# Mutating a nanobody against a DUF4160 domain-containing protein

A loop histidine is the landmark of this site on the DUF4160 domain-containing protein: the starting nanobody meets it with framework residues, leaving the CDR loops to cover nearby strands and acidic loops. All structures and binding outcomes here are computed, and none comes from an experiment.

Target, possibly one domain of the full protein: MPEISRFYGIVIKMFFKPKEHEPSHIHALYGEYVGIFDLQSMEMTEGDLPKKAQELIKEWLYKNQEELLKMWETQKLRKLPPL

Starting nanobody: EVQLVESGGGVVQPGGSLRLSCAASGFTISNYAMYWYRQAAGIERELIASISFKGIIYYVKSVKGRFTISRDNSENTMYLQMNSLRAEDTGLYYCAKRPFSRRGGRLIIEEGKFYWGQGTLVTVSS

The predicted pose of the binder on its target:
């Protein structure tokens, strides 16, 4: 999975060529923790990230949602500015 | 073994209601995100609603305000209440789960296909 951004020890990644019918999402890694964030709701749908990391990720998602959805749809992934 | 069984589909007139059920076995639904998809003839399956492991709910724009997702953890069952049905809601409705697992309370991210039920048919016609 390509790295899309990195900030405050959090690494954001997106699937390149995701599996059939997957809803739009990103992976967020923070140390040993991982979470899956839905791009439509901007909520962690599965995972165990600490709450403060979730808040930072949601702030970044809010700022970048439209571009992330475009990248998901086109599968033309690029790095985005950090929080 | 993970199994998902949808039920509750049928034929209904426009403006009518149906309640779909997704009975899950082989895992505890409250530990995972769960999804409703639908598929009209000749079209790819589309996500219509989801509920996160913490119960946070999402709807796509075309069903928001008309459909309600819920779950009953004691019955290990997810529901989709569909109101104000329209002809464009016609299709096969599937529930789905990602191929993730849990070990010691931690989510294990695994590659794989979603688990799908067999689907339940909803036909909205006059």
């Amino acid at each position: 999975m390509p790295e899309i951004s990195r900030f405050y020890g959090i690494v954001i990644k997106m699937f390149f060529k995701p599996k059939e019918h997957e809803p739009s999402h990103i992976h967020a890694l923070y140390g040993e923790y991982v979470g899956i964030f839905d791009l439509q709701s901007m909520e962690m749908t599965e995972g165990d990230l600490p709450k403060k990391a979730q808040e930072l990720i949601k702030e970044w998602l809010y700022k970048n949602q439209e571009e992330l959805l475009k990248m998901w749809e086109t599968q033309k992934l690029r790095k985005l500015p950090p929080l | 073994e993970v199994q998902l069984v949808e039920s509750g589909g049928g034929v209904v007139q426009p403006g009518g209601s149906l309640r779909l059920s997704c009975a899950a076995s082989g895992f505890t639904i409250s530990n995972y995100a769960m999804y409703w998809y639908r598929q009209a003839a000749g079209i790819e399956r589309e996500l219509i609603a989801s509920i996160s492991f913490k119960g946070i709910i999402y709807y796509v724009k075309s069903v928001k305000g008309r459909f309600t997702i819920s779950r009953d953890n004691s019955e290990n069952t997810m529901y989709l209440q569909m109101n104000s049905l329209r002809a464009e809601d016609t299709g096969l409705y599937y529930c789905a789960k990602r191929p993730f697992s849990r070990r010691g309370g931690r989510l294990i991210i695994e590659e794989g296909k979603f688990y799908w039920g067999q689907g339940t048919l909803v036909t909205v016609s006059s």

Numbering is sequential along each chain and follows no antibody scheme. That histidine, target His21, lies against binder Tyr37, Arg45 and Trp116. CDR2 sits along the target loop around Glu43 and Thr45, while CDR3 reaches target residues including His25, Ile36, Glu46 and Asp48. Each candidate is built from, and compared with, the best design so far, called the incumbent.

## Candidate 1: p.Phe53Lys/p.Glu111Phe

With p.Phe53Lys in CDR2 and p.Glu111Phe in CDR3, the design ranks worse. Binder Phe53 rests against target Met44, Thr45 and Glu46, and its backbone hydrogen-bonds to that of Thr45. Binder Glu111 has no consistent partner. Losing the ring at 53 is a plausible cause, but the candidate has no reliable pose and neither mutation is tested alone.

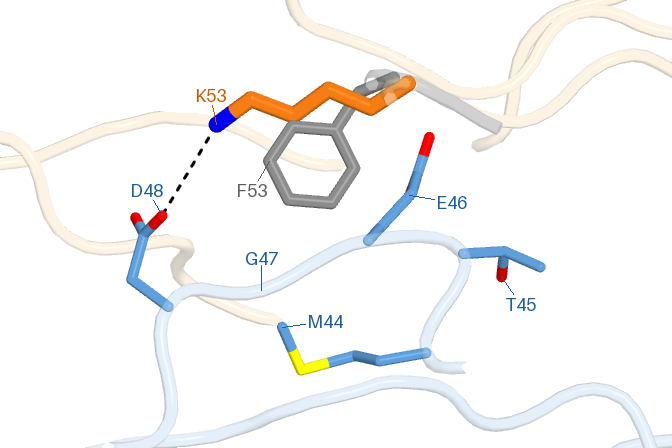
The p.Phe53Lys site, with the old side chain gray, the new one orange and target Met44 through Asp48 blue. Here and below, any dashes link polar atoms that lie close in one sampled model; the discussion ignores those that don't recur across predictions.

## Candidate 2: p.Gly112Ser

Predicted binding is reduced by p.Gly112Ser in CDR3. The glycine only grazes target Lys19, and the serine variant cannot be placed with confidence, so contacts do not explain the result. The loop may need a backbone shape that glycine adopts more easily.

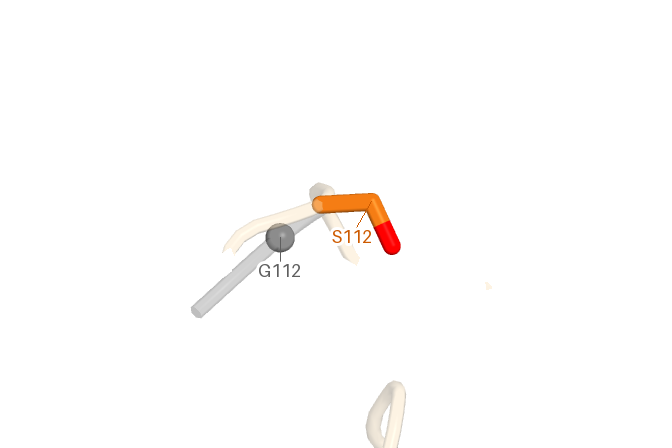
The p.Gly112Ser variant laid onto the incumbent's pose, with no target residue near enough to draw.

## Candidate 3: p.Leu107His

The CDR3 mutation p.Leu107His ranks lower, leaving the starting design as the incumbent. Leucine lies against target Glu46 and Gly47, whereas the histidine variant finds no convincing orientation. A small polar ring perhaps covers this part of the loop less well.

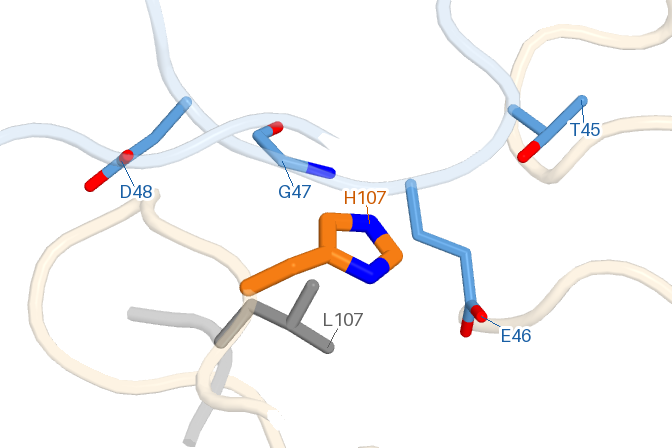
The p.Leu107His variant overlaid on the incumbent's pose beside target Thr45 through Asp48.

## Candidate 4: p.Ser52Phe

The modelled interface improves with p.Ser52Phe in CDR2. Serine touches only target Thr45, while phenylalanine keeps that contact and also reaches Asp38 and Glu43. Even acidic side chains have carbon atoms to pack against, and the ring probably fills space over them that serine leaves open. Phe52 is carried forward.

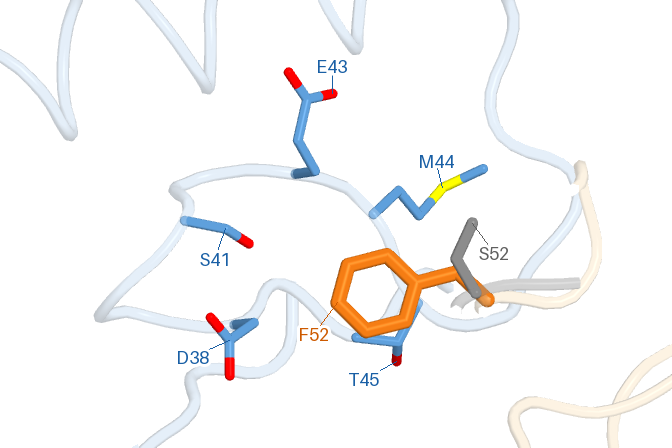
The p.Ser52Phe site with target Asp38, Ser41, Glu43, Met44 and Thr45.

## Candidate 5: p.Ala33His/p.Ile109Tyr

Combining p.Ala33His in CDR1 with p.Ile109Tyr in CDR3 ranks far worse. In the incumbent, binder Ala33 sits against target Thr45 and Glu46, with a backbone hydrogen bond to the latter, and binder Ile109 covers target His27, Val34 and Ile36. Both replacements are larger, so crowding could explain why no dependable pose emerges. Either mutation could be responsible.

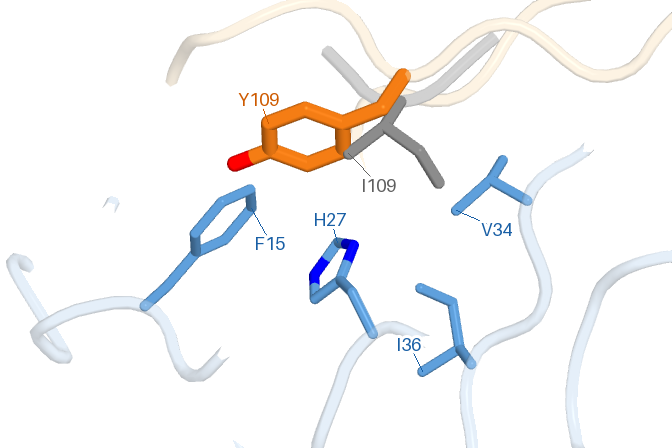
The p.Ile109Tyr site with target Phe15, His27, Val34 and Ile36.

## Candidate 6: p.Phe114Lys

In CDR3, p.Phe114Lys is predicted to diminish binding sharply. The phenylalanine leans on target Glu22 and Pro23, and with lysine the binding mode becomes uncertain. Aromatic rings pack well against proline, and a possible charge pair with Glu22 apparently cannot replace that fit.

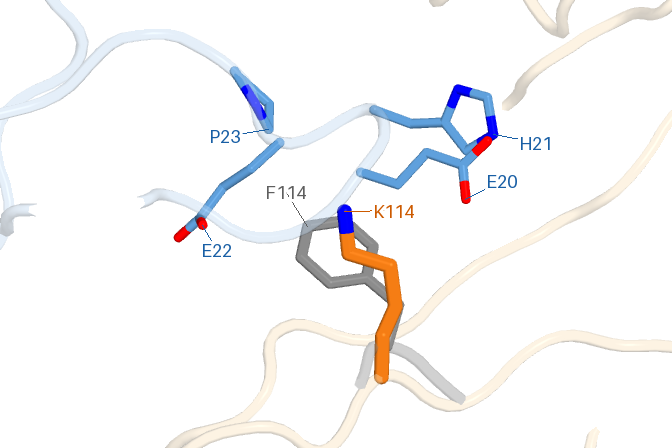
The p.Phe114Lys variant superimposed on the incumbent's pose near target Glu20 through Pro23.

## Candidate 7: p.Phe100Lys

The CDR3 mutation p.Phe100Lys ranks far lower. Binder Phe100 spans target Ile36 and Glu46, but the lysine variant yields no trustworthy complex. Although lysine complements the glutamate's charge, holding a charged group beside the nonpolar Ile36 is likely to be costly.

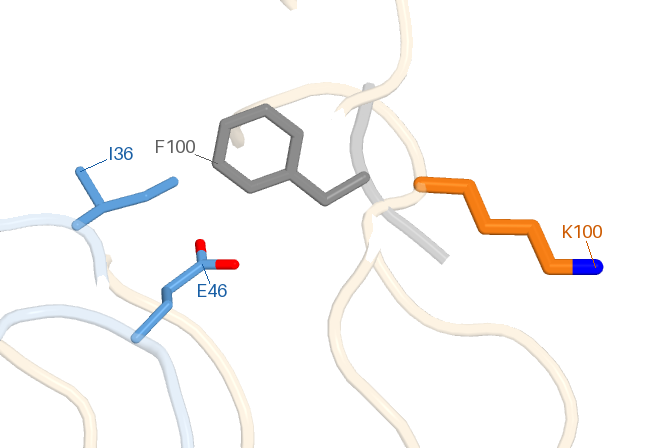
The p.Phe100Lys site with target Ile36 and Glu46.

## Candidate 8: p.Ala33Val/p.Phe100Arg

Under p.Ala33Val/p.Phe100Arg, the modelled interface deteriorates badly. Valine adds a branch where CDR1 meets target Thr45 and Glu46, and arginine puts a charge where CDR3 meets target Ile36 and Glu46. Their new contacts cannot be read reliably. The result echoes lysine at 100, but valine's share is unknown.

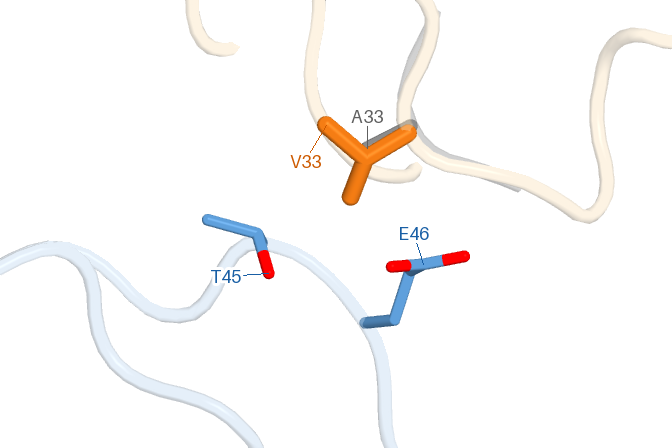
The p.Ala33Val site, with the variant laid onto the incumbent's pose beside target Thr45 and Glu46.

## Candidate 9: p.Ala33Arg/p.Leu107Asn

Predicted binding is greatly reduced with p.Ala33Arg/p.Leu107Asn. Both original residues touch target Glu46, from CDR1 and CDR3 respectively, and the candidate has no well-defined placement. Arginine may be too large for alanine's space, asparagine may be a poor substitute for leucine's nonpolar surface, or both may apply.

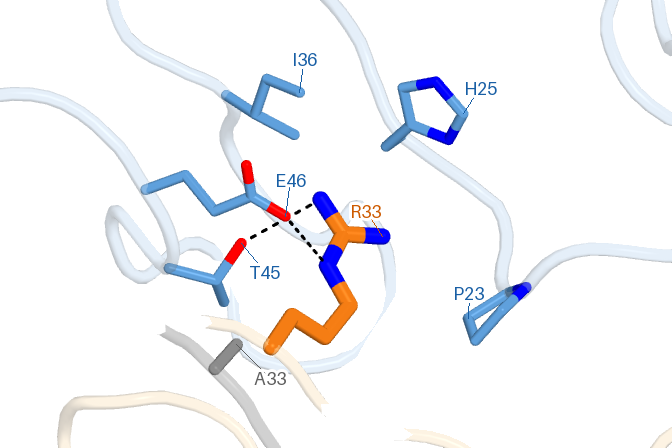
The p.Ala33Arg site with target Pro23, His25, Ile36, Thr45 and Glu46.

## Candidate 10: p.Phe52Arg

With p.Phe52Arg in CDR2, the candidate ranks much worse. The ring's contacts with target Asp38, Glu43 and Thr45 give way to an uncertain pose. Since phenylalanine outranks both serine and arginine, this spot seems to reward a broad nonpolar face more than polarity or opposite charge.

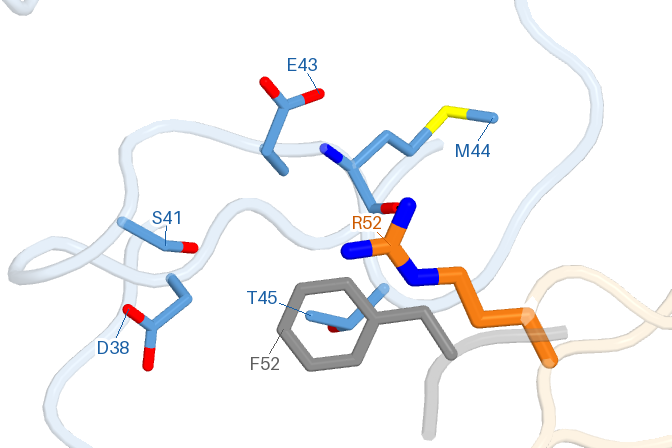
The p.Phe52Arg site with target Asp38, Ser41 and Glu43 through Thr45.

## Candidate 11: p.Tyr35Ser

The CDR1 mutation p.Tyr35Ser is predicted to diminish binding greatly. Tyrosine rests on target Pro23, and the serine variant cannot be positioned reliably. Serine is probably too short to cover the proline, despite retaining a hydroxyl.

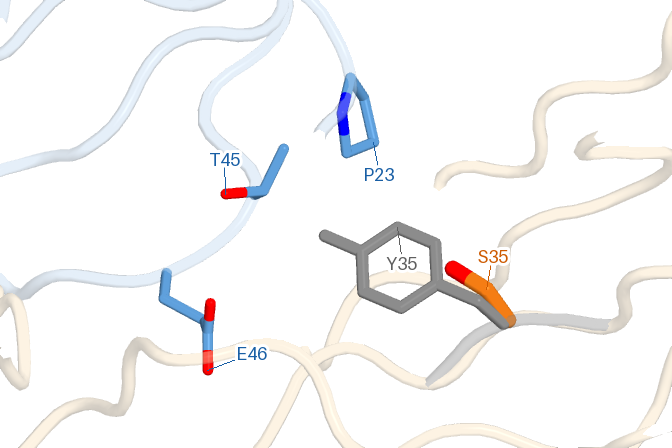
The p.Tyr35Ser variant overlaid on the incumbent's pose with target Pro23, Thr45 and Glu46.

## Candidate 12: p.Tyr35Asn

At the same position, p.Tyr35Asn also ranks far lower. Asparagine is longer than serine, yet no credible arrangement replaces tyrosine's contact with target Pro23. Together, these results suggest that the ring matters. The incumbent still carries only p.Ser52Phe.

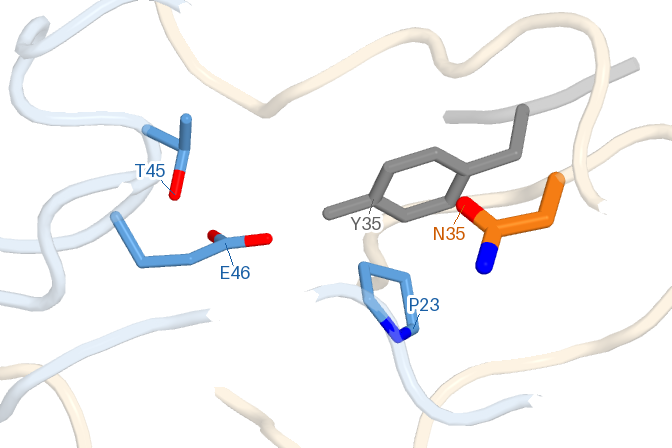
The p.Tyr35Asn site with target Pro23, Thr45 and Glu46.

## Candidate 13: p.Phe100Ile/p.Leu107Tyr

The CDR3 pair p.Phe100Ile/p.Leu107Tyr is predicted to boost binding greatly. Binder Ile100 keeps the contact with target Glu46, though not the one with Ile36 in this model. Where the incumbent's Leu107 touches only Glu46, Tyr107 extends along target Glu46, Gly47 and Asp48 and makes a backbone hydrogen bond with Asp48.

Elsewhere, binder Arg98 gains a hydrogen bond to target His25 and packing against Ile36, while binder Ala33, Arg45 and Tyr58 lose their packing against target Glu46, His21 and Gln40, respectively. A better-seated CDR3 may outweigh those losses. The credit belongs to the pair, and both mutations are carried forward.

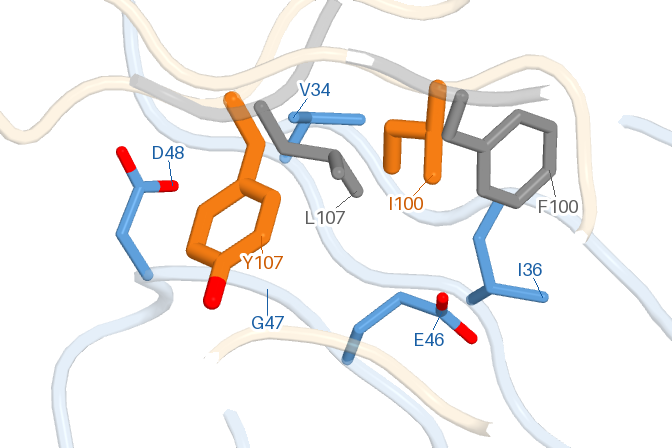
The p.Phe100Ile/p.Leu107Tyr sites with target Val34, Ile36, Glu46, Gly47 and Asp48.

## Candidate 14: p.Tyr58Leu

In CDR2, p.Tyr58Leu ranks higher. Tyr58 no longer has a persistent target contact in the incumbent, whereas leucine settles against target Ser41. Binder Arg45 also regains its contact with target His21. The smaller side chain may simply fit this edge better, and Leu58 joins the incumbent.

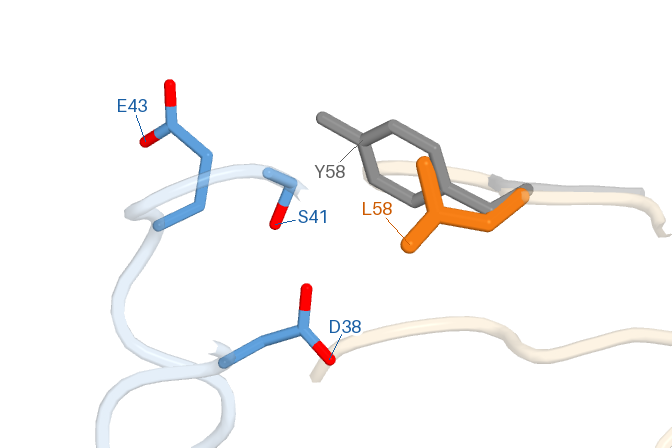
The p.Tyr58Leu site with target Asp38, Ser41 and Glu43.

## Candidate 15: p.Lys54Trp

The modelled interface deteriorates sharply with p.Lys54Trp in CDR2. Lysine has no regular partner, while tryptophan lies against target Glu43 and hydrogen-bonds to the backbone of target Met44. These added contacts do not explain the drop. Lysine might contribute longer-range attraction to the acidic surface, and it stays in the incumbent.

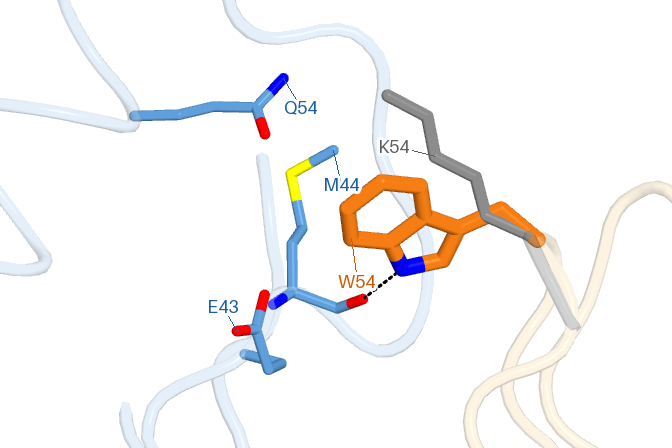
The p.Lys54Trp site with target Glu43, Met44 and Gln54.

## Candidate 16: p.Tyr107Ile

The CDR3 mutation p.Tyr107Ile ranks far worse. Isoleucine keeps target Glu46 and Gly47 and adds Val34 and Ile36, but gives up both the packing and the hydrogen bond at Asp48. Binder Ala33 shifts its packing from target Thr45 to Glu46, and binder Phe53 stops packing against target Met44 and Thr45. Tyrosine's reach to Asp48 may therefore help align the other CDRs on this loop.

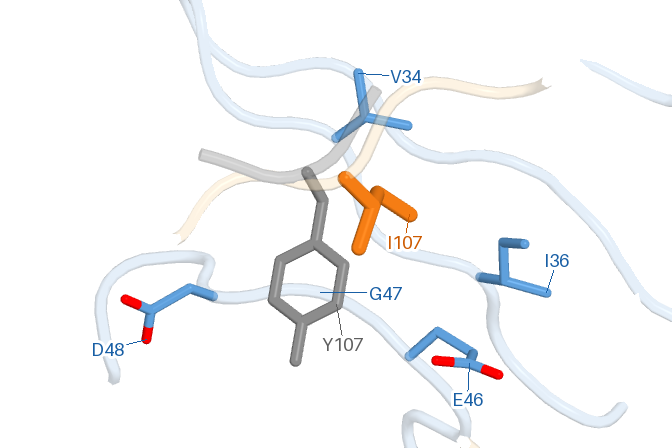
The p.Tyr107Ile site with target Val34, Ile36 and Glu46 through Asp48.

## The resulting design

The best design is candidate 14, carrying p.Ser52Phe/p.Tyr58Leu/p.Phe100Ile/p.Leu107Tyr. It ranks far better than the start, and its interface is predicted with confidence.

Its sequence: EVQLVESGGGVVQPGGSLRLSCAASGFTISNYAMYWYRQAAGIERELIASIFFKGIILYVKSVKGRFTISRDNSENTMYLQMNSLRAEDTGLYYCAKRPISRRGGRYIIEEGKFYWGQGTLVTVSS

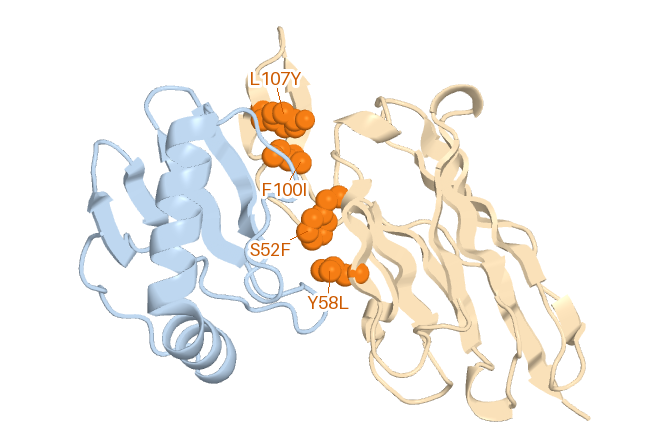
The whole final complex, with the target pale blue, the binder pale orange and side chains that differ from the start as orange spheres.

## What this target wants from a binder

The predictions favor aromatic packing along the target loop from Glu43 to Asp48. Binder Phe52 and Phe53 cover the region around Thr45, and Tyr107 reaches Asp48. Around them, binder Leu58 meets target Ser41, Ile100 touches target Ile36 and Glu46 in the final model, and Ile109 covers target His27 and Ile36. A small residue at binder position 33 looks prudent, although larger ones are tried only alongside other mutations.

At target Pro23, the predictions favor keeping the rings of binder Tyr35 and Phe114. Binder Tyr37, Arg45 and Trp116 surround target His21, and binder Arg98 and Arg106 form salt bridges with target Glu22 and Asp48, respectively, though no mutation tests these framework contacts or salt bridges.

The main thing to avoid is trading an interface ring for lysine or arginine just because the target is acidic: this ranks far lower at binder positions 52, 100 and 114. The predictions also disfavor small polar residues at 35, histidine or isoleucine at 107, tryptophan in place of Lys54 and serine in place of Gly112, even though Lys54 and Gly112 make little or no direct contact.